# Reviewing minibinder mutations against a Campylobacter CDC27 family protein

The target was a CDC27 family protein from Campylobacter, possibly a single domain of it, and the binder was a helical miniprotein of 63 residues. All structures and binding changes here were predicted by computation, and none was measured.

Target sequence: MPPQTVSNRNYTKVENTQKRGKVIIKTAPLKVDKNSLEEKFYASNDILYSLKLAQNAYDNRRYDEAIKWALISNEIDKDSAKSWIIFAKANYKKGNKQDALIALENFNSRVSNPEVIATIKQMKNGDLR

Starting binder: MSFLEAARRIKRAYKRGEGPEELARLASLAPIEFQPFARKFLRTLLETGDYSKFYGALDDVLD

Predicted structure:
């Protein structure tokens, strides 16, 4: 069963605001943003959207948010290398270097992955971007 | 560390006032046999901050 996607009153208020607008504007194709990704994620429970949210948060230095979305992604697919890499990199950036290594080494003991191995090396060498 | 040690570690973090993201992070670092147990509660904890069901389950296992 898909998740309820019953978010909060924001979902309802946004719909009402759009109904009050009577301006018909043909605009450029939909731009993807954070709120749209959250909406799509909660409508589908598709890891594609939670991974995009995690990556976006990481790229914008919102490391707590990146960890949140990476953990949600890990719950959906425990063998996703991408989600564990984002989780570990965000932890590393917050100063939790040893936890970052533990997470990736635990993943690598279950599922060997070249990108995970390379990330571990970067963390040990201090070269993590 | 064992299943019970992971449960105790998370319960102690909660008692120290650590937030839901930290509790979920500790659960994700726990041993593999703890992961199926934790997965049942992780989403609710991360989305709502409601620890009550997870805490109750930790208490049950520790008692």

The site was largely helical, with nonpolar side chains (L71, I72, W84, F87, A103) alongside the acidic E75 and D99. On the binder's second helix, R25 and L29 met target F87 and D99. On its third, R39 and R43 engaged target E75, while L46 rested on target L71 and I72.

Each candidate was made by mutating the template, the best binder so far, and was compared with it.

## L29T+E47N

Predicted binding under L29T+E47N was roughly preserved. Binder L29 had packed against target F87, D99 and A103, and binder E47 had hydrogen-bonded to target Y42. Neither smaller, polar replacement held a steady contact. The binder docked differently, which may have offset the losses, and the template was kept.

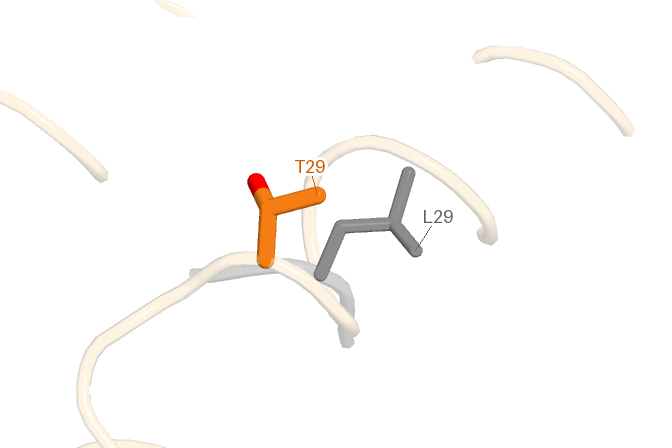
L29T, with the old binder laid onto the new pose and no target residue near enough to draw; close-ups show old side chains in gray, new ones in orange and target residues in blue. The close-ups each come from a single predicted structure, whose polar contacts are dashed; the text goes by what most predictions agree on, which may be fewer bonds.

## L42I+E47W

Swapped into the template, L42I+E47W greatly boosted predicted binding. Neither new third-helix residue made a steady contact, and the binder lost its hydrogen bonds from E47 to target Y42 and from R43 to target N45. Elsewhere, binder R9 gained a salt bridge with target D99, and binder R25 reached target I67. The benefit may therefore have been indirect. This candidate became the template.

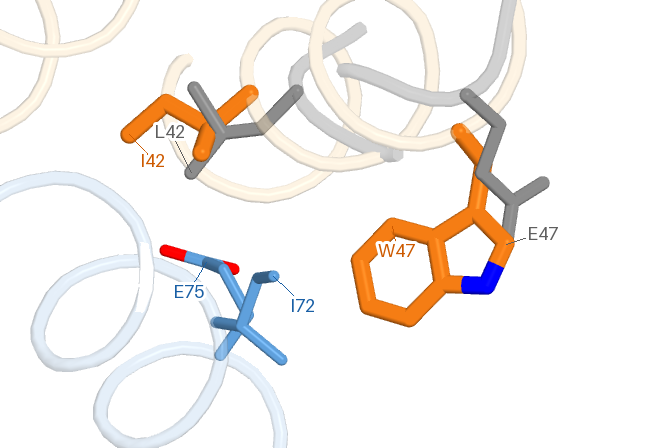
L42I+E47W near target I72 and E75, with the old binder laid onto the new pose.

## R9F+I42L

Edited by R9F+I42L, the binder was expected to bind less strongly. Phenylalanine on the first helix could not replace the salt bridge to target D99, and binder L29 lost touch with target I102. The restored L42 packed on target L71 and E75, and binder R43 and W47 picked up target N45 and Y42, respectively. Those gains apparently fell short, and the pair was dropped.

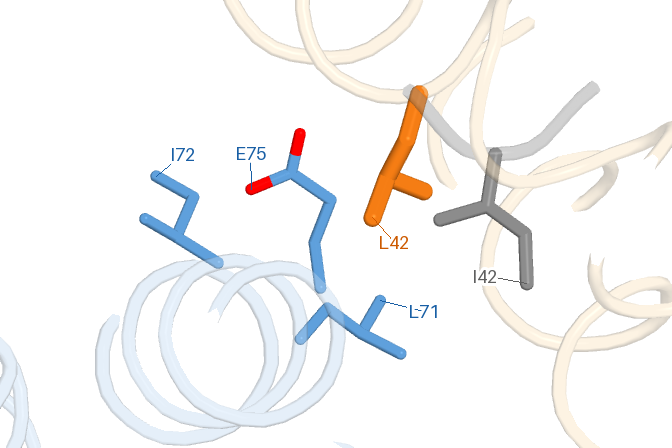
I42L beside target L71, I72 and E75.

## R25L+A30E

With R25L+A30E, predicted affinity decreased sharply, and no reliable pose emerged. Binder R25 had packed against target I67, F87 and N91, hydrogen-bonded to N91 and paired with D99. Leucine could supply neither polar interaction. Binder A30, in a loop, had only grazed target N106, making the arginine the likelier loss, though this was an inference. Neither mutation was kept.

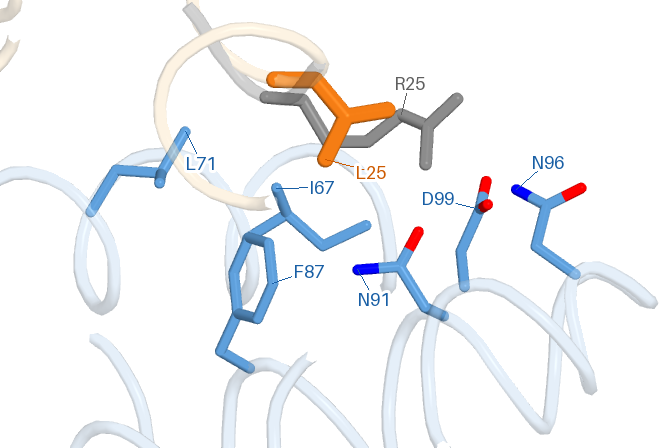
R25L among target I67, L71, F87, N91, N96 and D99.

## E21I+I32F

When E21I+I32F was introduced, the modelled complex was tighter. On the second helix, binder E21 had merely brushed target L71, whereas isoleucine packed on target K68, whose long hydrocarbon stem can suit a nonpolar partner. Binder F32 lay against target R110, as I32 had. The new packing was a plausible cause, but neither mutation was tested alone. Both entered the template.

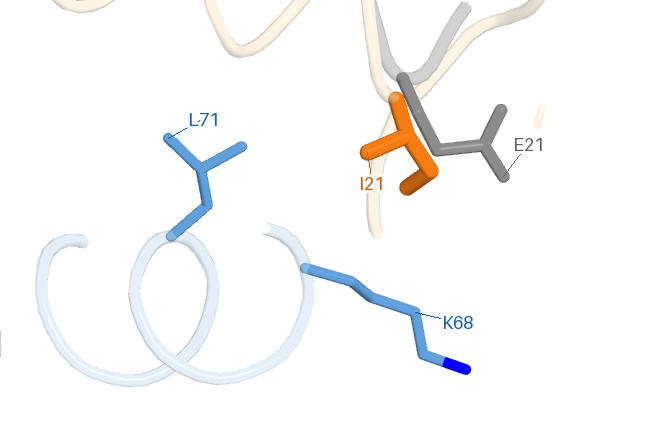
E21I beside target K68 and L71.

## S28W+W47H

Predicted binding under S28W+W47H was severely impaired. Binder S28 had sat lightly against target L71, W84 and F87, and the much larger tryptophan packed on L71, N74 and W84. Binder H47 kept its predecessor's contact with target I72 and added Y42. Crowding at position 28 was possible, but the added contacts did not explain the decline. The template stood.

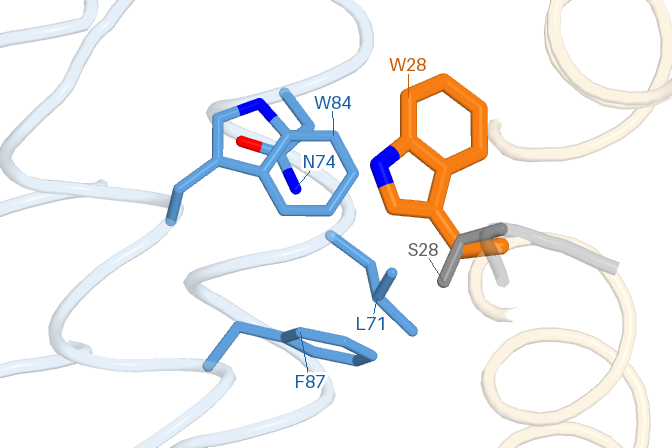
S28W among target L71, N74, W84 and F87.

## I21Y+R25F

In the template, I21Y+R25F greatly weakened predicted binding and left the binder without a credible placement. Tyrosine put a larger ring where binder I21 had met target K68. Phenylalanine, like leucine earlier, lacked the charge and hydrogen-bond donors that binder R25 offered target D99 and N91. The pair was discarded.

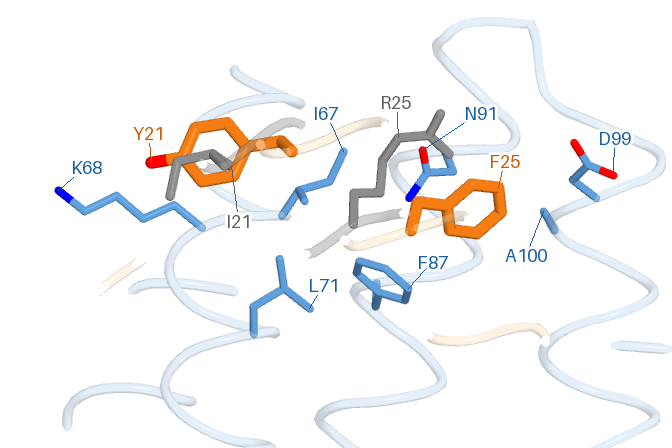
I21Y+R25F near target I67, K68, L71, F87, N91, D99 and A100.

## F32D+R39F

Carrying F32D+R39F, the binder was expected to bind about as strongly. Binder D32 gave up the packing on target R110 and only skimmed N106, while binder F39 lost the arginine's salt bridge to target E75. Because the pose changed, this did not show that those contacts were dispensable in the original arrangement. The template was unchanged.

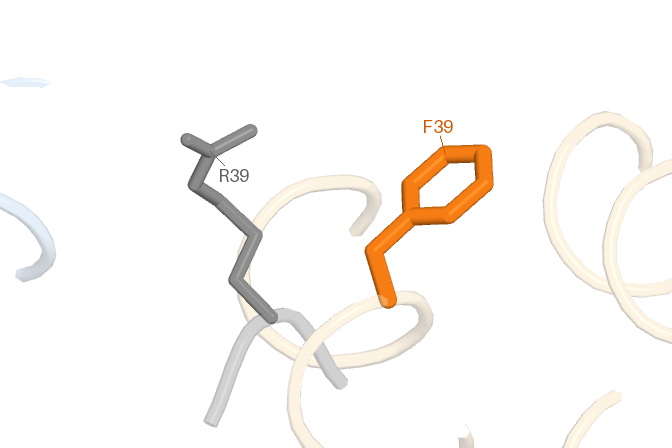
R39F, with the old binder laid onto the new pose and no target residue close enough to appear.

## M1I+S28V

With M1I+S28V, computed affinity decreased. The binder's terminal residue lost a faint contact with target I102. Binder V28 packed on target L71 and F87 more than serine had, but the pose shifted. Together with S28W, this suggested little room at position 28, although both candidates carried another mutation. Neither change was retained.

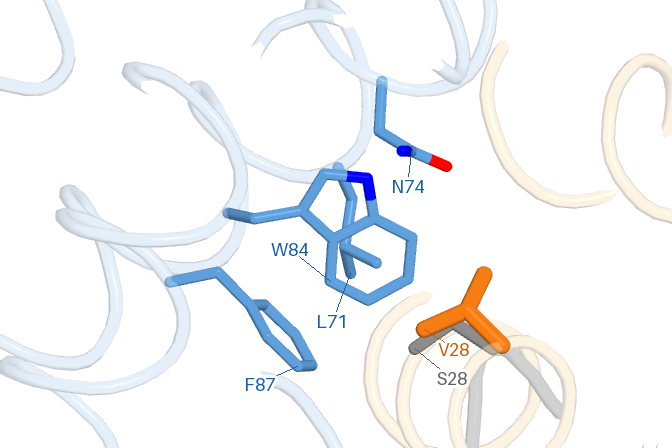
S28V beside target L71, N74, W84 and F87.

## I42S+L46I

When I42S+L46I was introduced, the predicted complex was weaker. In this template, binder I42 packed on target E75, a contact the short serine lost. Binder I46 kept target L71 but no longer reached I72. Thinner nonpolar packing along the third helix probably contributed, and the template stayed.

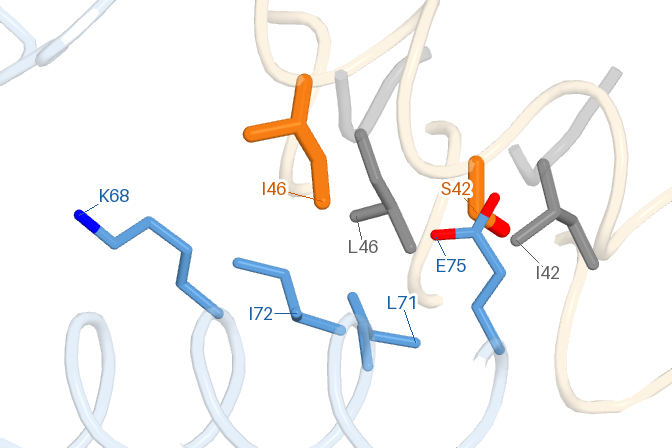
I42S+L46I near target K68, L71, I72 and E75.

## R25K+I42A

Modelled binding under R25K+I42A was badly impaired, with no dependable pose. Lysine kept the charge of binder R25 but lacked its flat guanidinium group, which may have been needed to engage target N91 and D99 together. Alanine also trimmed the binder side chain facing target E75, so the causes could not be separated. The candidate was set aside.

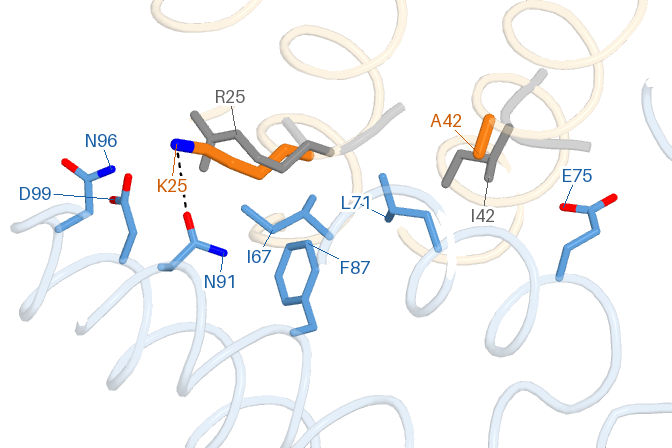
R25K+I42A near target I67, L71, E75, F87, N91, N96 and D99.

## R9F+W47Y

Swapped in, R9F+W47Y left predicted binding about the same. The binder again lost its salt bridge from R9 to target D99, and its R43 stopped packing on target E75. However, binder Y47 kept target I72, added F41 and Y42, and hydrogen-bonded to N45. Gains and losses may have cancelled, and the template was retained.

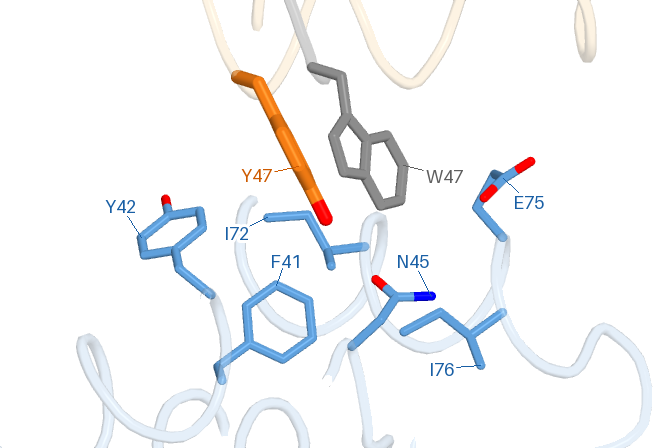
W47Y among target F41, Y42, N45, I72, E75 and I76.

## F32W+I42R

Edited by F32W+I42R, the binder was predicted to bind less strongly. Binder W32 touched target K78 as well as R110, and binder R42 formed a salt bridge with target E75. Neighboring binder R43 lost its packing on E75, so the arginines may have competed, and the new salt bridge brought no net benefit. Both mutations were dropped.

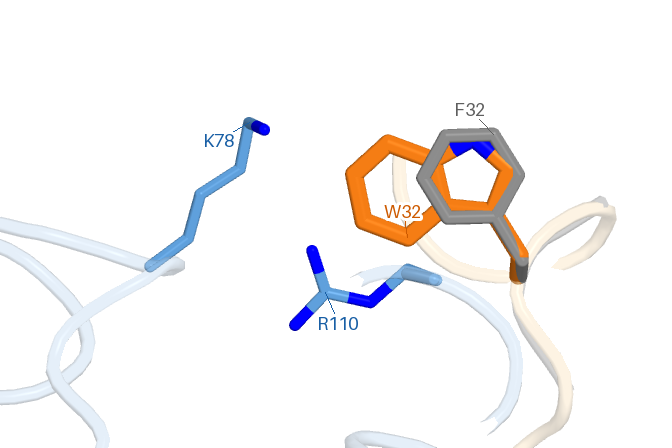
F32W near target K78 and R110, with the old binder laid onto the new pose.

## R25K+A30G

With R25K+A30G, expected affinity fell steeply, and again no trustworthy pose appeared. Glycine removed the binder methyl group that had grazed target N106 and may have loosened the loop. Lysine had now given this result with different partners, strengthening the inference that charge alone could not replace binder R25. The template stood.

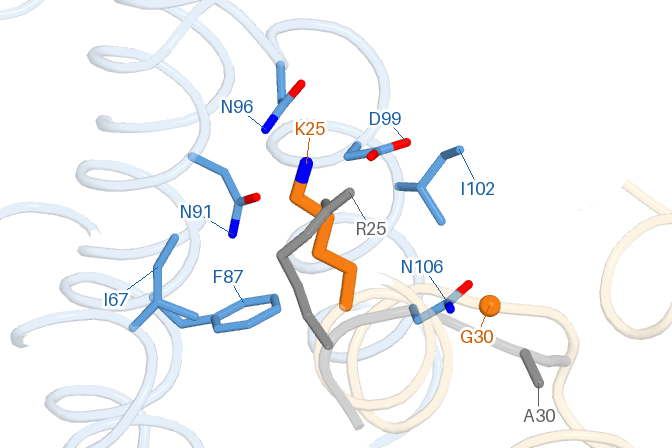
R25K+A30G, with the variant laid onto the earlier pose, near target I67, F87, N91, N96, D99, I102 and N106.

## L29P+F32W

When L29P+F32W was introduced, the modelled complex was far weaker. Binder L29 had packed on target F87, D99, I102 and A103, with a backbone hydrogen bond to N106. Proline held none of these and may have distorted the second helix. The binder adopted another pose, with its W32 on target N106 instead of R110. The pair was not kept.

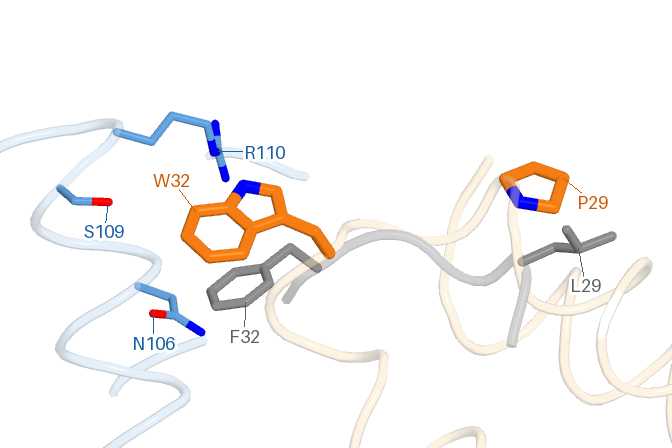
L29P+F32W near target N106, S109 and R110, with the old binder laid onto the new pose.

## L29I+F32H

Predicted binding under L29I+F32H was greatly improved. Binder I29 kept target F87, D99 and A103 but released I102 and N106, while binder H32 made no steady contact. Farther away, binder W47 gained a hydrogen bond to target N45 and packing on E75. A subtle reseating may have helped the third helix, though neither mutation could be credited alone. This became the template.

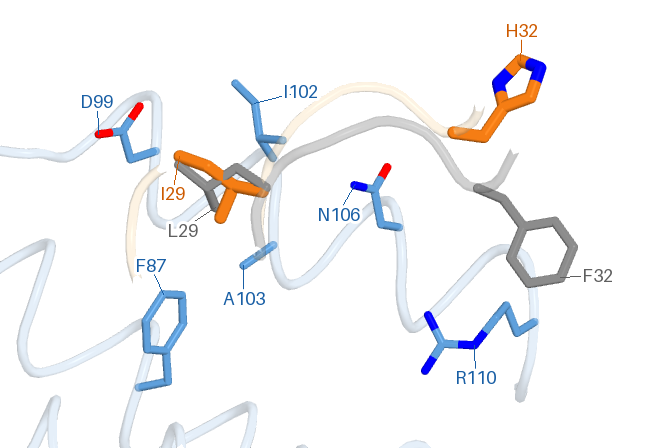
L29I+F32H near target F87, D99, I102, A103, N106 and R110.

## R9F+A24G

Placed in the template, R9F+A24G greatly impaired predicted binding. The binder lost its salt bridge from R9 to target D99 and the light touch of its A24 on target L71, and it docked differently. Since R9F had been tolerated beside W47Y, helix destabilization by glycine may have added to the damage. Neither mutation was adopted.

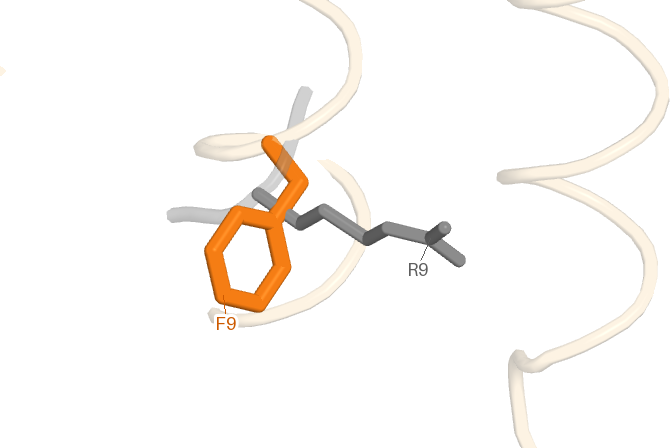
R9F, with the old binder laid onto the new pose and no target residue within drawing range.

## The resulting design

The best design carried E21I+L29I+I32H+L42I+E47W. It was predicted to bind far better than the starting binder, through a confidently modelled interface.

Final binder: MSFLEAARRIKRAYKRGEGPIELARLASIAPHEFQPFARKFIRTLLWTGDYSKFYGALDDVLD

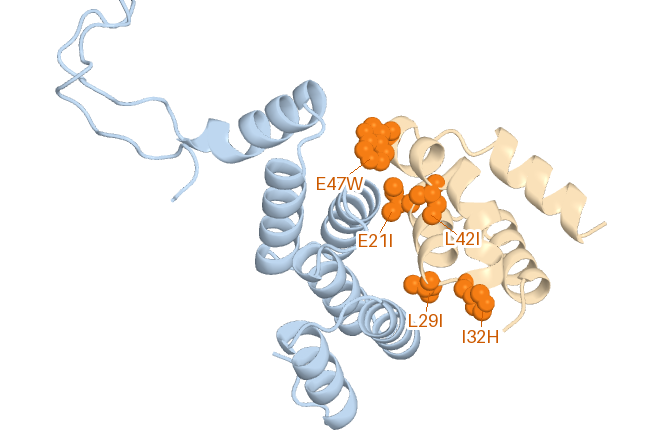
The whole final complex, with the target pale blue, the binder pale orange and side chains differing from the start as orange spheres.

## What the target wants

The predictions favored arginine at binder position 25 most consistently. It packed on target I67 and F87 while bonding to N91 and D99, and every candidate replacing it lost a reliable pose. Binder R9 also paired with target D99, though its loss could apparently be offset.

Around these, the models favored branched nonpolar binder residues: I21 on target K68, I29 on F87 and A103, I42 on E75, and L46 on L71 and I72. Binder R43 packed on target E75 and hydrogen-bonded to its backbone. Position 47 suited a large aromatic with a hydrogen-bond donor, as W47 covered target F41, I72, E75 and I76 and bonded to N45. Position 32 needed no steady contact.

The predictions argued against enlarging binder S28, placing proline at 29 or glycine at 24, and making position 42 small or charged. All mutations came in pairs, so these preferences remained inferences, and added contacts alone were a poor guide to predicted binding.